A site made mostly of β-strands poses a mixed chemical problem: its exposed backbone needs hydrogen-bond partners, its nonpolar side chains need cover, and its charged groups need water or a suitable neighbour. Our target is a lipoprotein from Verrucomicrobiota, and our binder is a nanobody. The structures and binding outcomes here are all predictions, with no experimental measurements behind them.

Target sequence: MAKSRSAYILLSMLFLLGACMENEKPVTLGMSLIDKKISMTKSKVNELNVEVYLISEEEATGELLAKAMDINSLEIGRAKQALTLGKDEAKLITFTFDTNVEMDLVTKFVIDFRKE

Starting nanobody: QVQLQESGGGLVQPGGSLRLSCAASGLTSSIFAMGWFRQAPGKEREFVAMIFSENGITDYADSVKGRFTISRDNGKNTVYLQMDSLKPEDTAVYYCAAAVEPPSRFKRPESYDSWGQGTQVTVSS

Here is the predicted structure of the unmutated complex.
């Protein structure tokens, strides 16, 4: 009986923490971007949109691929954007995922780069 | 609507050190980046150092790398420029700047929306 009331309180607090953390799904840069000396200073995830601010030490032209990954690191969605950055330039890039991507299952995003 | 106030400028001998401070007020949660620029008489305003608000990534002009360090307080509303191994060529008015929109050319003064009044740094024997 006492364990049941404590469990309700703990579950309630864990639920609140879980809800707050859902808005903080990590966005990471893959090695293809790091090798190009491209850094990310900001990311924001809002529903189907992933917004990143990228800066580059060198010129970079090509295609960005954002992969939505589940808890088993399986890719369950992807979005593409073109990138053109000059030396010491920065750009705000928004990826919009297809509405059929199950965003509730996404635990992280990984961004890759391919040269043009 | 961000206001910036510099302090810490002064007269120093070559090889000396100074620490500049820039306090931001107003809509400080909207600041995307803060930085320092400087302007010597008869020259254009030039980039010195900058720091991005969210993750604290920094960048420096080549002429100050290894001698100057930009940093910020825990509240992210005050930015510091530690200037070591000062040279006569560092003599200038130093301006604090803030960008409230993501700047595309963050080493260019045109990318910054708010500016302080400037603080004089003089390096002379």
């Amino acid at each position: 009986m006492a364990k049941s009331r404590s469990a309700y309180i703990l579950l309630s607090m864990l639920f609140l923490l879980g809800a707050c953390m859902e808005n903080e799904k990590p966005v990471t840069l893959g090695m293809s971007l790091i090798d190009k000396k491209i850094s990310m200073t900001k990311s924001k995830v809002n529903e189907l949109n992933v917004e990143v601010y990228l800066i580059s030490e060198e010129e970079a032209t090509g295609e960005l691929l954002a992969k939505a990954m589940d808890i088993n690191s399986l890719e369950i969605g992807r979005a593409k954007q073109a990138l053109t950055l000059g030396k010491d330039e920065a750009k705000l890039i928004t990826f919009t995922f297809d509405t059929n991507v199950e965003m509730d299952l996404v635990t992280k995003f990984v961004i890759d780069f391919r040269k043009e | 609507q961000v206001q910036l106030q510099e302090s810490g400028g002064g007269l120093v001998q070559p090889g000396g050190s100074l620490r500049l401070s820039c306090a931001a007020s107003g809509l400080t949660s909207s600041i995307f980046a803060m930085g320092w620029f400087r302007q010597a008489p008869g020259k254009e305003r030039e980039f010195v150092a900058m720091i991005f608000s969210e993750n604290g990534i920094t960048d420096y002009a080549d002429s100050v790398k290894g001698r100057f360090t930009i940093s910020r307080d825990n509240g992210k509303n005050t930015v510091y420029l530690q200037m070591d191994s000062l040279k006569p060529e560092d003599t200038a008015v130093y301006y604090c700047a803030a960008a409230v929109e993501p700047p595309s050319r963050f080493k260019r003064p045109e990318s910054y929306d708010s500016w302080g009044q400037g603080t004089q740094v003089t390096v002379s024997s």

Numbering is sequential along each chain, not by an antibody scheme, and residues are the binder's unless marked as the target's. Initially, F32 in CDR1 and F52 in CDR2 together cover target T41, K42, Y53 and I55. In CDR3, S104 pairs its backbone with that of target A90, while R105 and K107 form salt bridges to target E89 and D88, respectively. Each mutant is made from, and compared with, the running best.

Against the target, combining F32→H, F52→L and S104→N makes for a worse predicted binder. No reliable pose emerges. Losing both phenylalanines may uncover target Y53, but we cannot separate the three replacements.

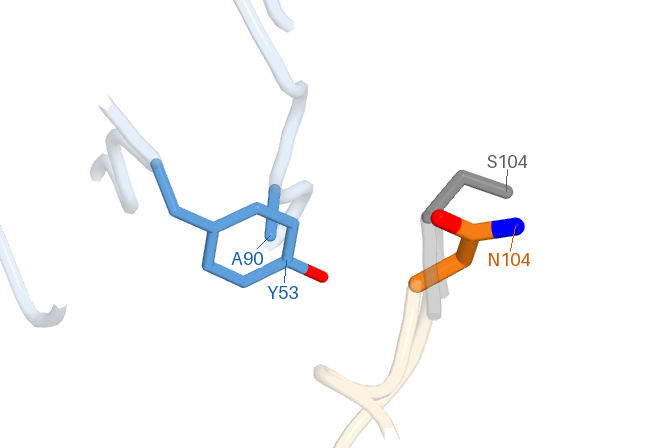
S104→N near target Y53 and A90, with the old side chain gray, the new one orange and target residues blue. Here and below, any dashes link polar atoms that lie close in one sampled model; the discussion ignores those that don't recur across predictions.

Our model suggests that P102→G with P103→Q hinders recognition of the target. P102 lay against target Y53, and the P103 backbone hydrogen-bonded to it. The mutant cannot be placed with confidence, perhaps because removing the prolines loosens CDR3.

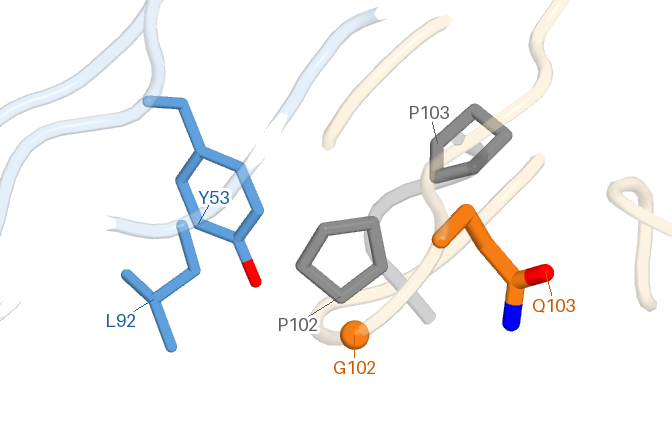
P102→G and P103→Q near target Y53 and L92.

Once S104→G and R105→Y are introduced, the nanobody is predicted to bind more tightly. G104 keeps the backbone hydrogen bond to target A90, which requires no side chain. Y105 trades the salt bridge with target E89 for a hydrogen bond and packing, as suits a ring bearing a hydroxyl. Both replacements carry forward.

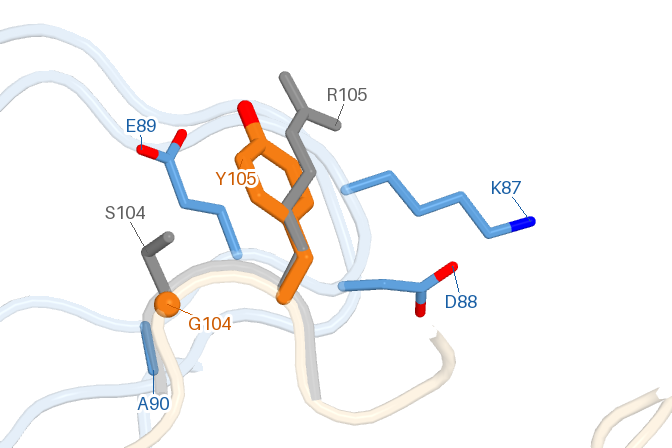
S104→G and R105→Y beside target K87, D88, E89 and A90.

When P102→G and P103→Q are introduced into this new running best, modelled binding improves. G102 only grazes the target, but Q103 lies along target K91 and L92 and hydrogen-bonds to the latter's backbone. F106 shifts from target I55 and D88 to A90. The same pair hurt earlier, so its value evidently depends on G104, Y105 or both. We keep it.

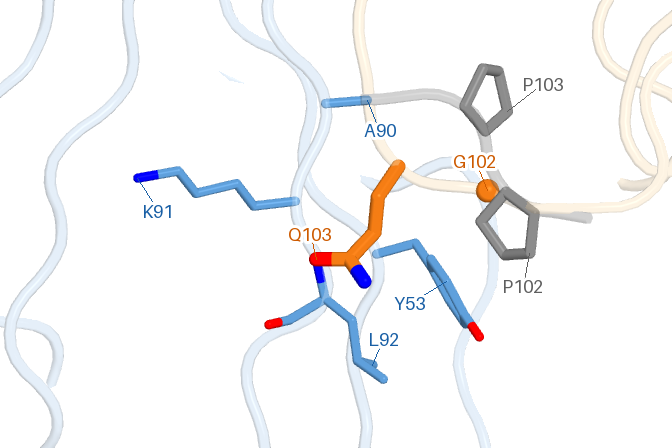
P102→G and P103→Q with target Y53, A90, K91 and L92.

Against the target, M34→I makes for an essentially unchanged binder in the model. Neither side chain at this CDR1 position makes lasting contact with the target, and M34 stays.

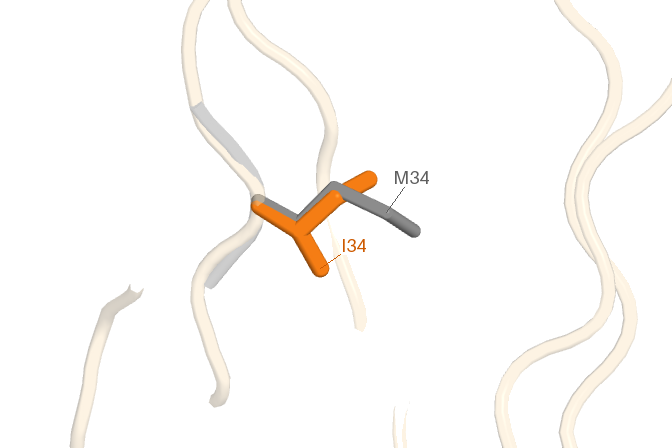
M34→I, with no target residue near enough to draw.

Our model suggests that N55→F with Y105→S greatly hinders recognition. No dependable pose results. Phenylalanine cannot reproduce the N55 hydrogen bond to the backbone of target M40, and serine lacks the ring that covered target D88 and E89; either change may contribute.

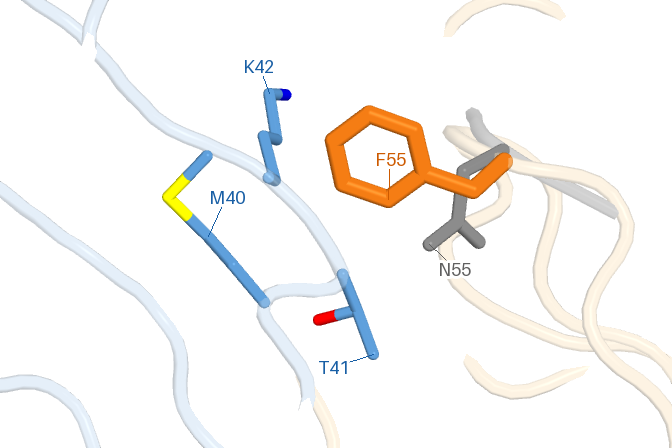
N55→F laid onto the earlier design's pose, beside target M40, T41 and K42.

Once G102→H and Q103→P are introduced, the nanobody becomes a weaker predicted binder. H102 gains a hydrogen bond to target T41 and rests against target Y53 and A90, but P103 gives up the contacts with target K91 and L92. The gains apparently do not repay the losses.

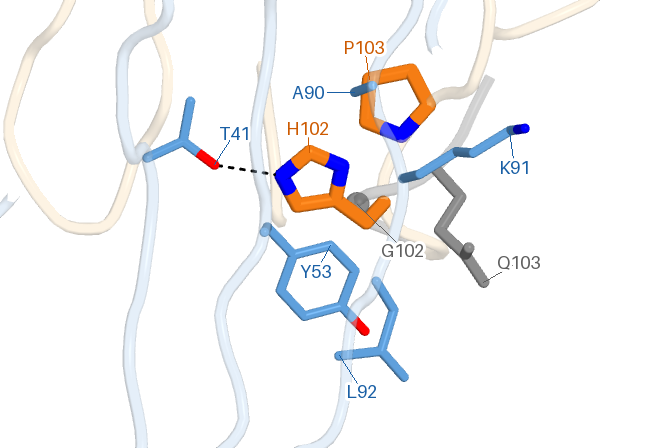
G102→H and Q103→P among target T41, Y53, A90, K91 and L92.

When N55→K is introduced into the running best, computed binding improves. This CDR2 position loses its hydrogen bond to the backbone of target M40, yet lysine lies against target M40 and T41, and I57 picks up contact with target T41. Lysine's long hydrocarbon stem may offer packing worth more than that bond. K55 is kept.

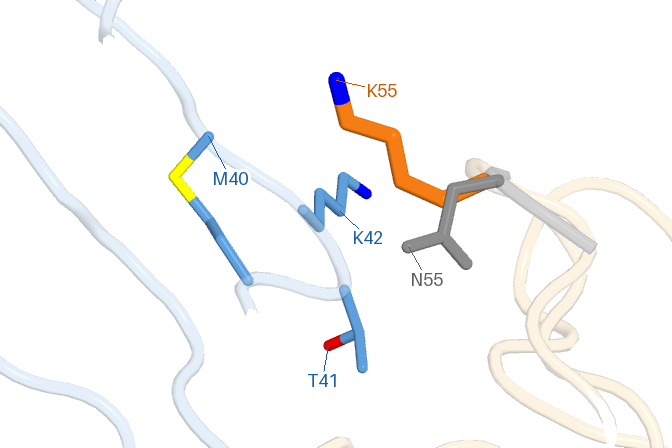
N55→K beside target M40, T41 and K42.

Against the target, F32→L with G104→I makes for a far worse predicted binder, whose placement is uncertain. Leucine may fit target T41, K42 and Y53 less well than the flat ring, and branched isoleucine may crowd the backbone pairing with target A90.

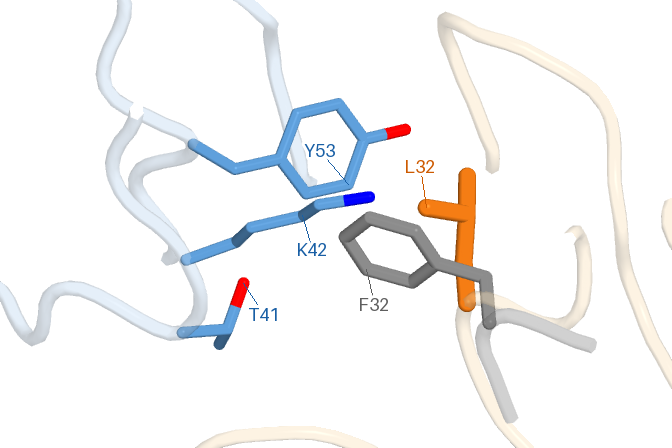
F32→L near target T41, K42 and Y53.

Our model suggests that E54→D, K55→G and Y105→R together severely hinder recognition. Without a trustworthy pose, we can only note what is removed: the lysine stem on target M40 and T41, the ring on target D88 and E89, and some reach toward target K42.

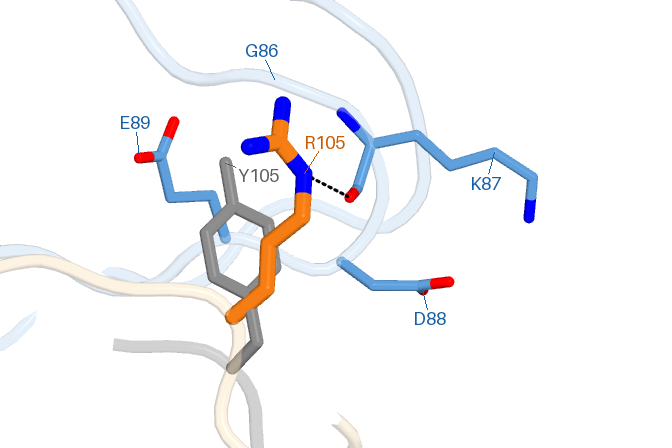
Y105→R beside target G86, K87, D88 and E89.

Once F32→P, E54→G and Q103→Y are introduced, the nanobody is expected to bind far more weakly. It finds no convincing pose. F32 and E54 both touched target K42, and Q103 bonded to the backbone of target L92, so contacts from all three CDRs are at stake together.

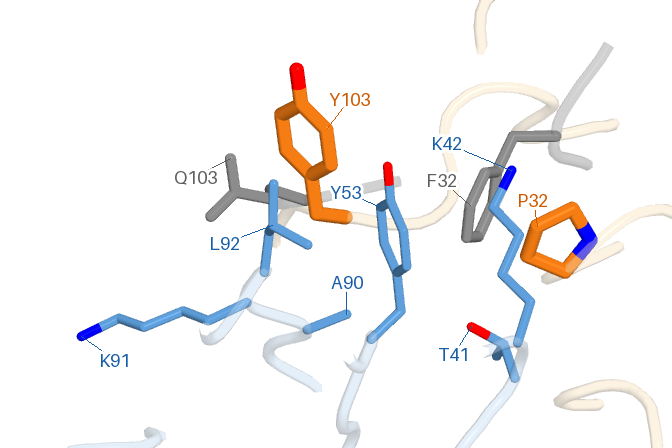
F32→P and Q103→Y with target K42, Y53, K91 and L92.

When G102→L and G104→V are introduced into the running best, predicted binding declines sharply. Both glycines sat against target A90. The new arrangement is unresolved, but added bulk could plausibly push CDR3 off that strand.

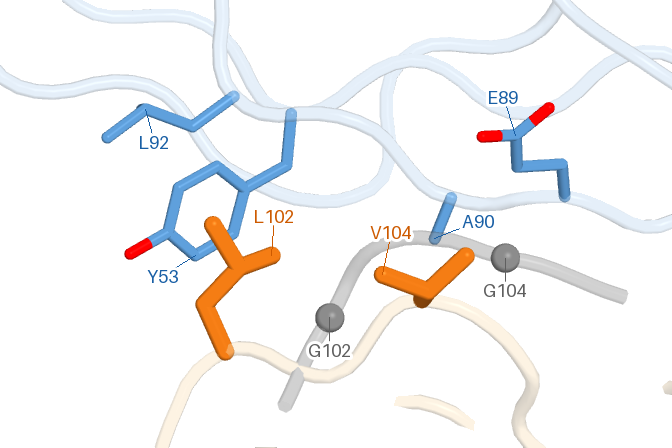
G102→L and G104→V near target Y53, E89, A90 and L92.

Against the target, A33→P makes for a far worse modelled binder, with no secure pose. A33 had no persistent target contact, so contacts do not explain this. Proline removes a backbone NH and restricts the chain, which might distort CDR1 beside F32.

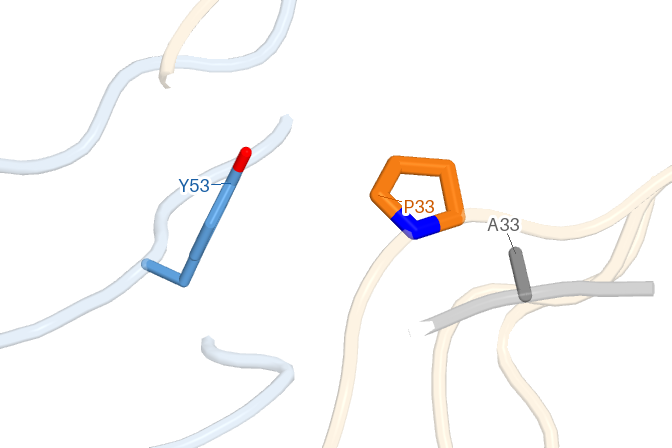
A33→P with target Y53.

Our model suggests that G102→S with G104→M strongly hinders recognition. The binder again cannot be placed reliably. Even with a small residue at 102 and an unbranched one at 104, the loop may lose its close approach to target A90.

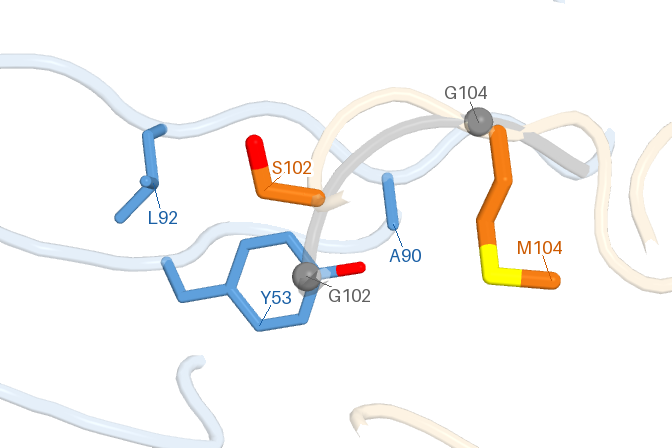
G102→S and G104→M near target Y53, A90 and L92.

Once E54→G, Y105→F and K107→P are introduced, the nanobody becomes a weaker binder in the model. It docks differently: F105 leaves target D88 and E89 for a patch including target K42, Y53 and L92, and P107 also meets the latter two. The salt bridge to target D88 is gone, as is position 54's contact with target K42. Broad new packing need not mean a better interface.

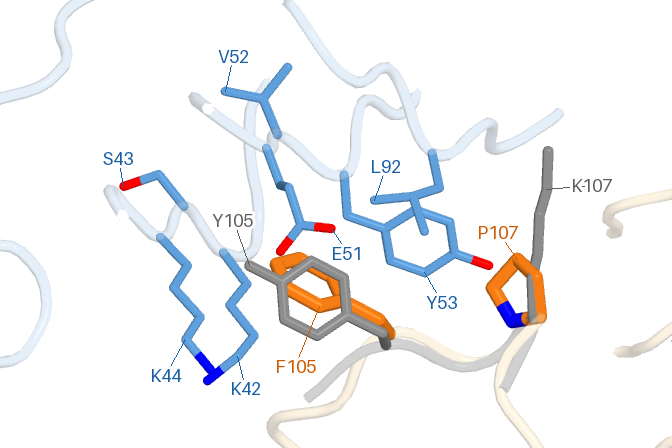
Y105→F and K107→P near target K42, Y53 and L92, with the old binder laid onto the new pose.

When E54→D alone is introduced into the running best, predicted binding holds roughly steady. The shorter acid still reaches target K42, suggesting that either length serves. The running best retains E54.

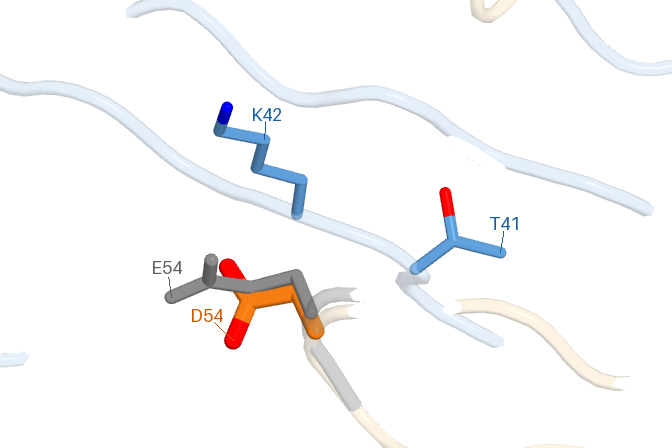
E54→D beside target T41 and K42.

Against the target, combining S53→W, E54→D and I57→V makes for a better predicted binder. V57 touches target S39 as well as T41, and K55 joins D54 against target K42. Position 53 makes no consistent contact before or after. Since E54→D alone changed little, the gain may come from valine's fit or an indirect effect of tryptophan. All three are kept.

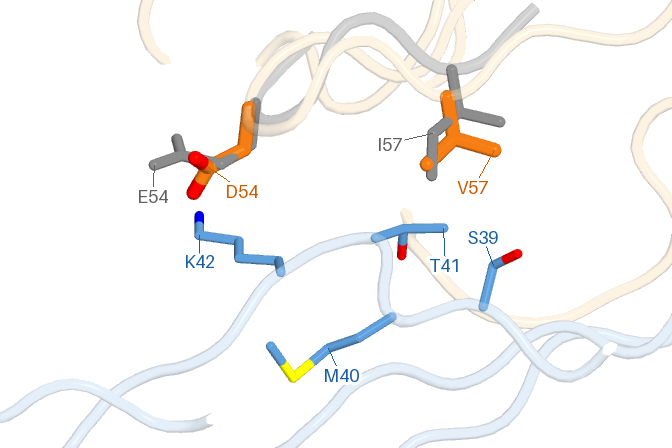
I57→V and E54→D with target S39, M40, T41 and K42.

This mutant is the overall best, predicted to bind far better than the start, with a confidently modelled interface. It carries S53→W, E54→D, N55→K, I57→V, P102→G, P103→Q, S104→G and R105→Y.

Final nanobody: QVQLQESGGGLVQPGGSLRLSCAASGLTSSIFAMGWFRQAPGKEREFVAMIFWDKGVTDYADSVKGRFTISRDNGKNTVYLQMDSLKPEDTAVYYCAAAVEGQGYFKRPESYDSWGQGTQVTVSS

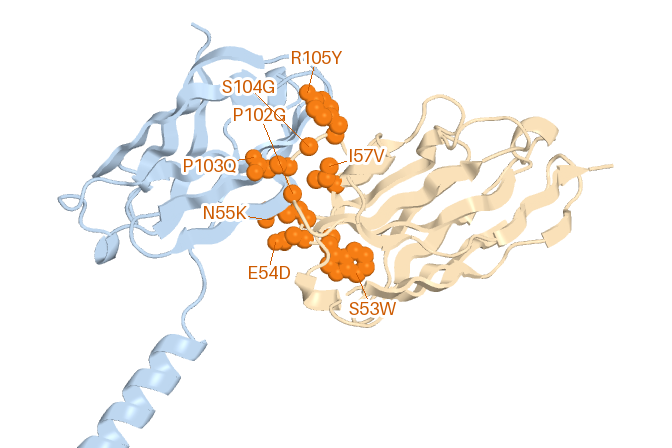
The whole final complex, with the target pale blue, the binder pale orange and side chains that differ from the start as orange spheres.

For this target, the predictions favor a CDR3 that lies close along target residues 88 to 92. That means glycines at 102 and 104, backbone pairing with target A90, and glutamine at 103 to reach the backbone of target L92. Tyrosine at 105 covers target D88 and E89, while lysine at 107 supplies the salt bridge. Treat positions 102 to 105 as a unit, since their effects depend on one another.

Around target residues 39 to 42, Y53 and I55, the predictions favor keeping the aromatic rings at 32 and 52, with either acid at 54, lysine at 55, and valine at 57 accompanied by W53. They argue against proline at 33 and, with the caution due to combined replacements, against bulk at 104 or stripping away the side chains at 32, 55 and 105.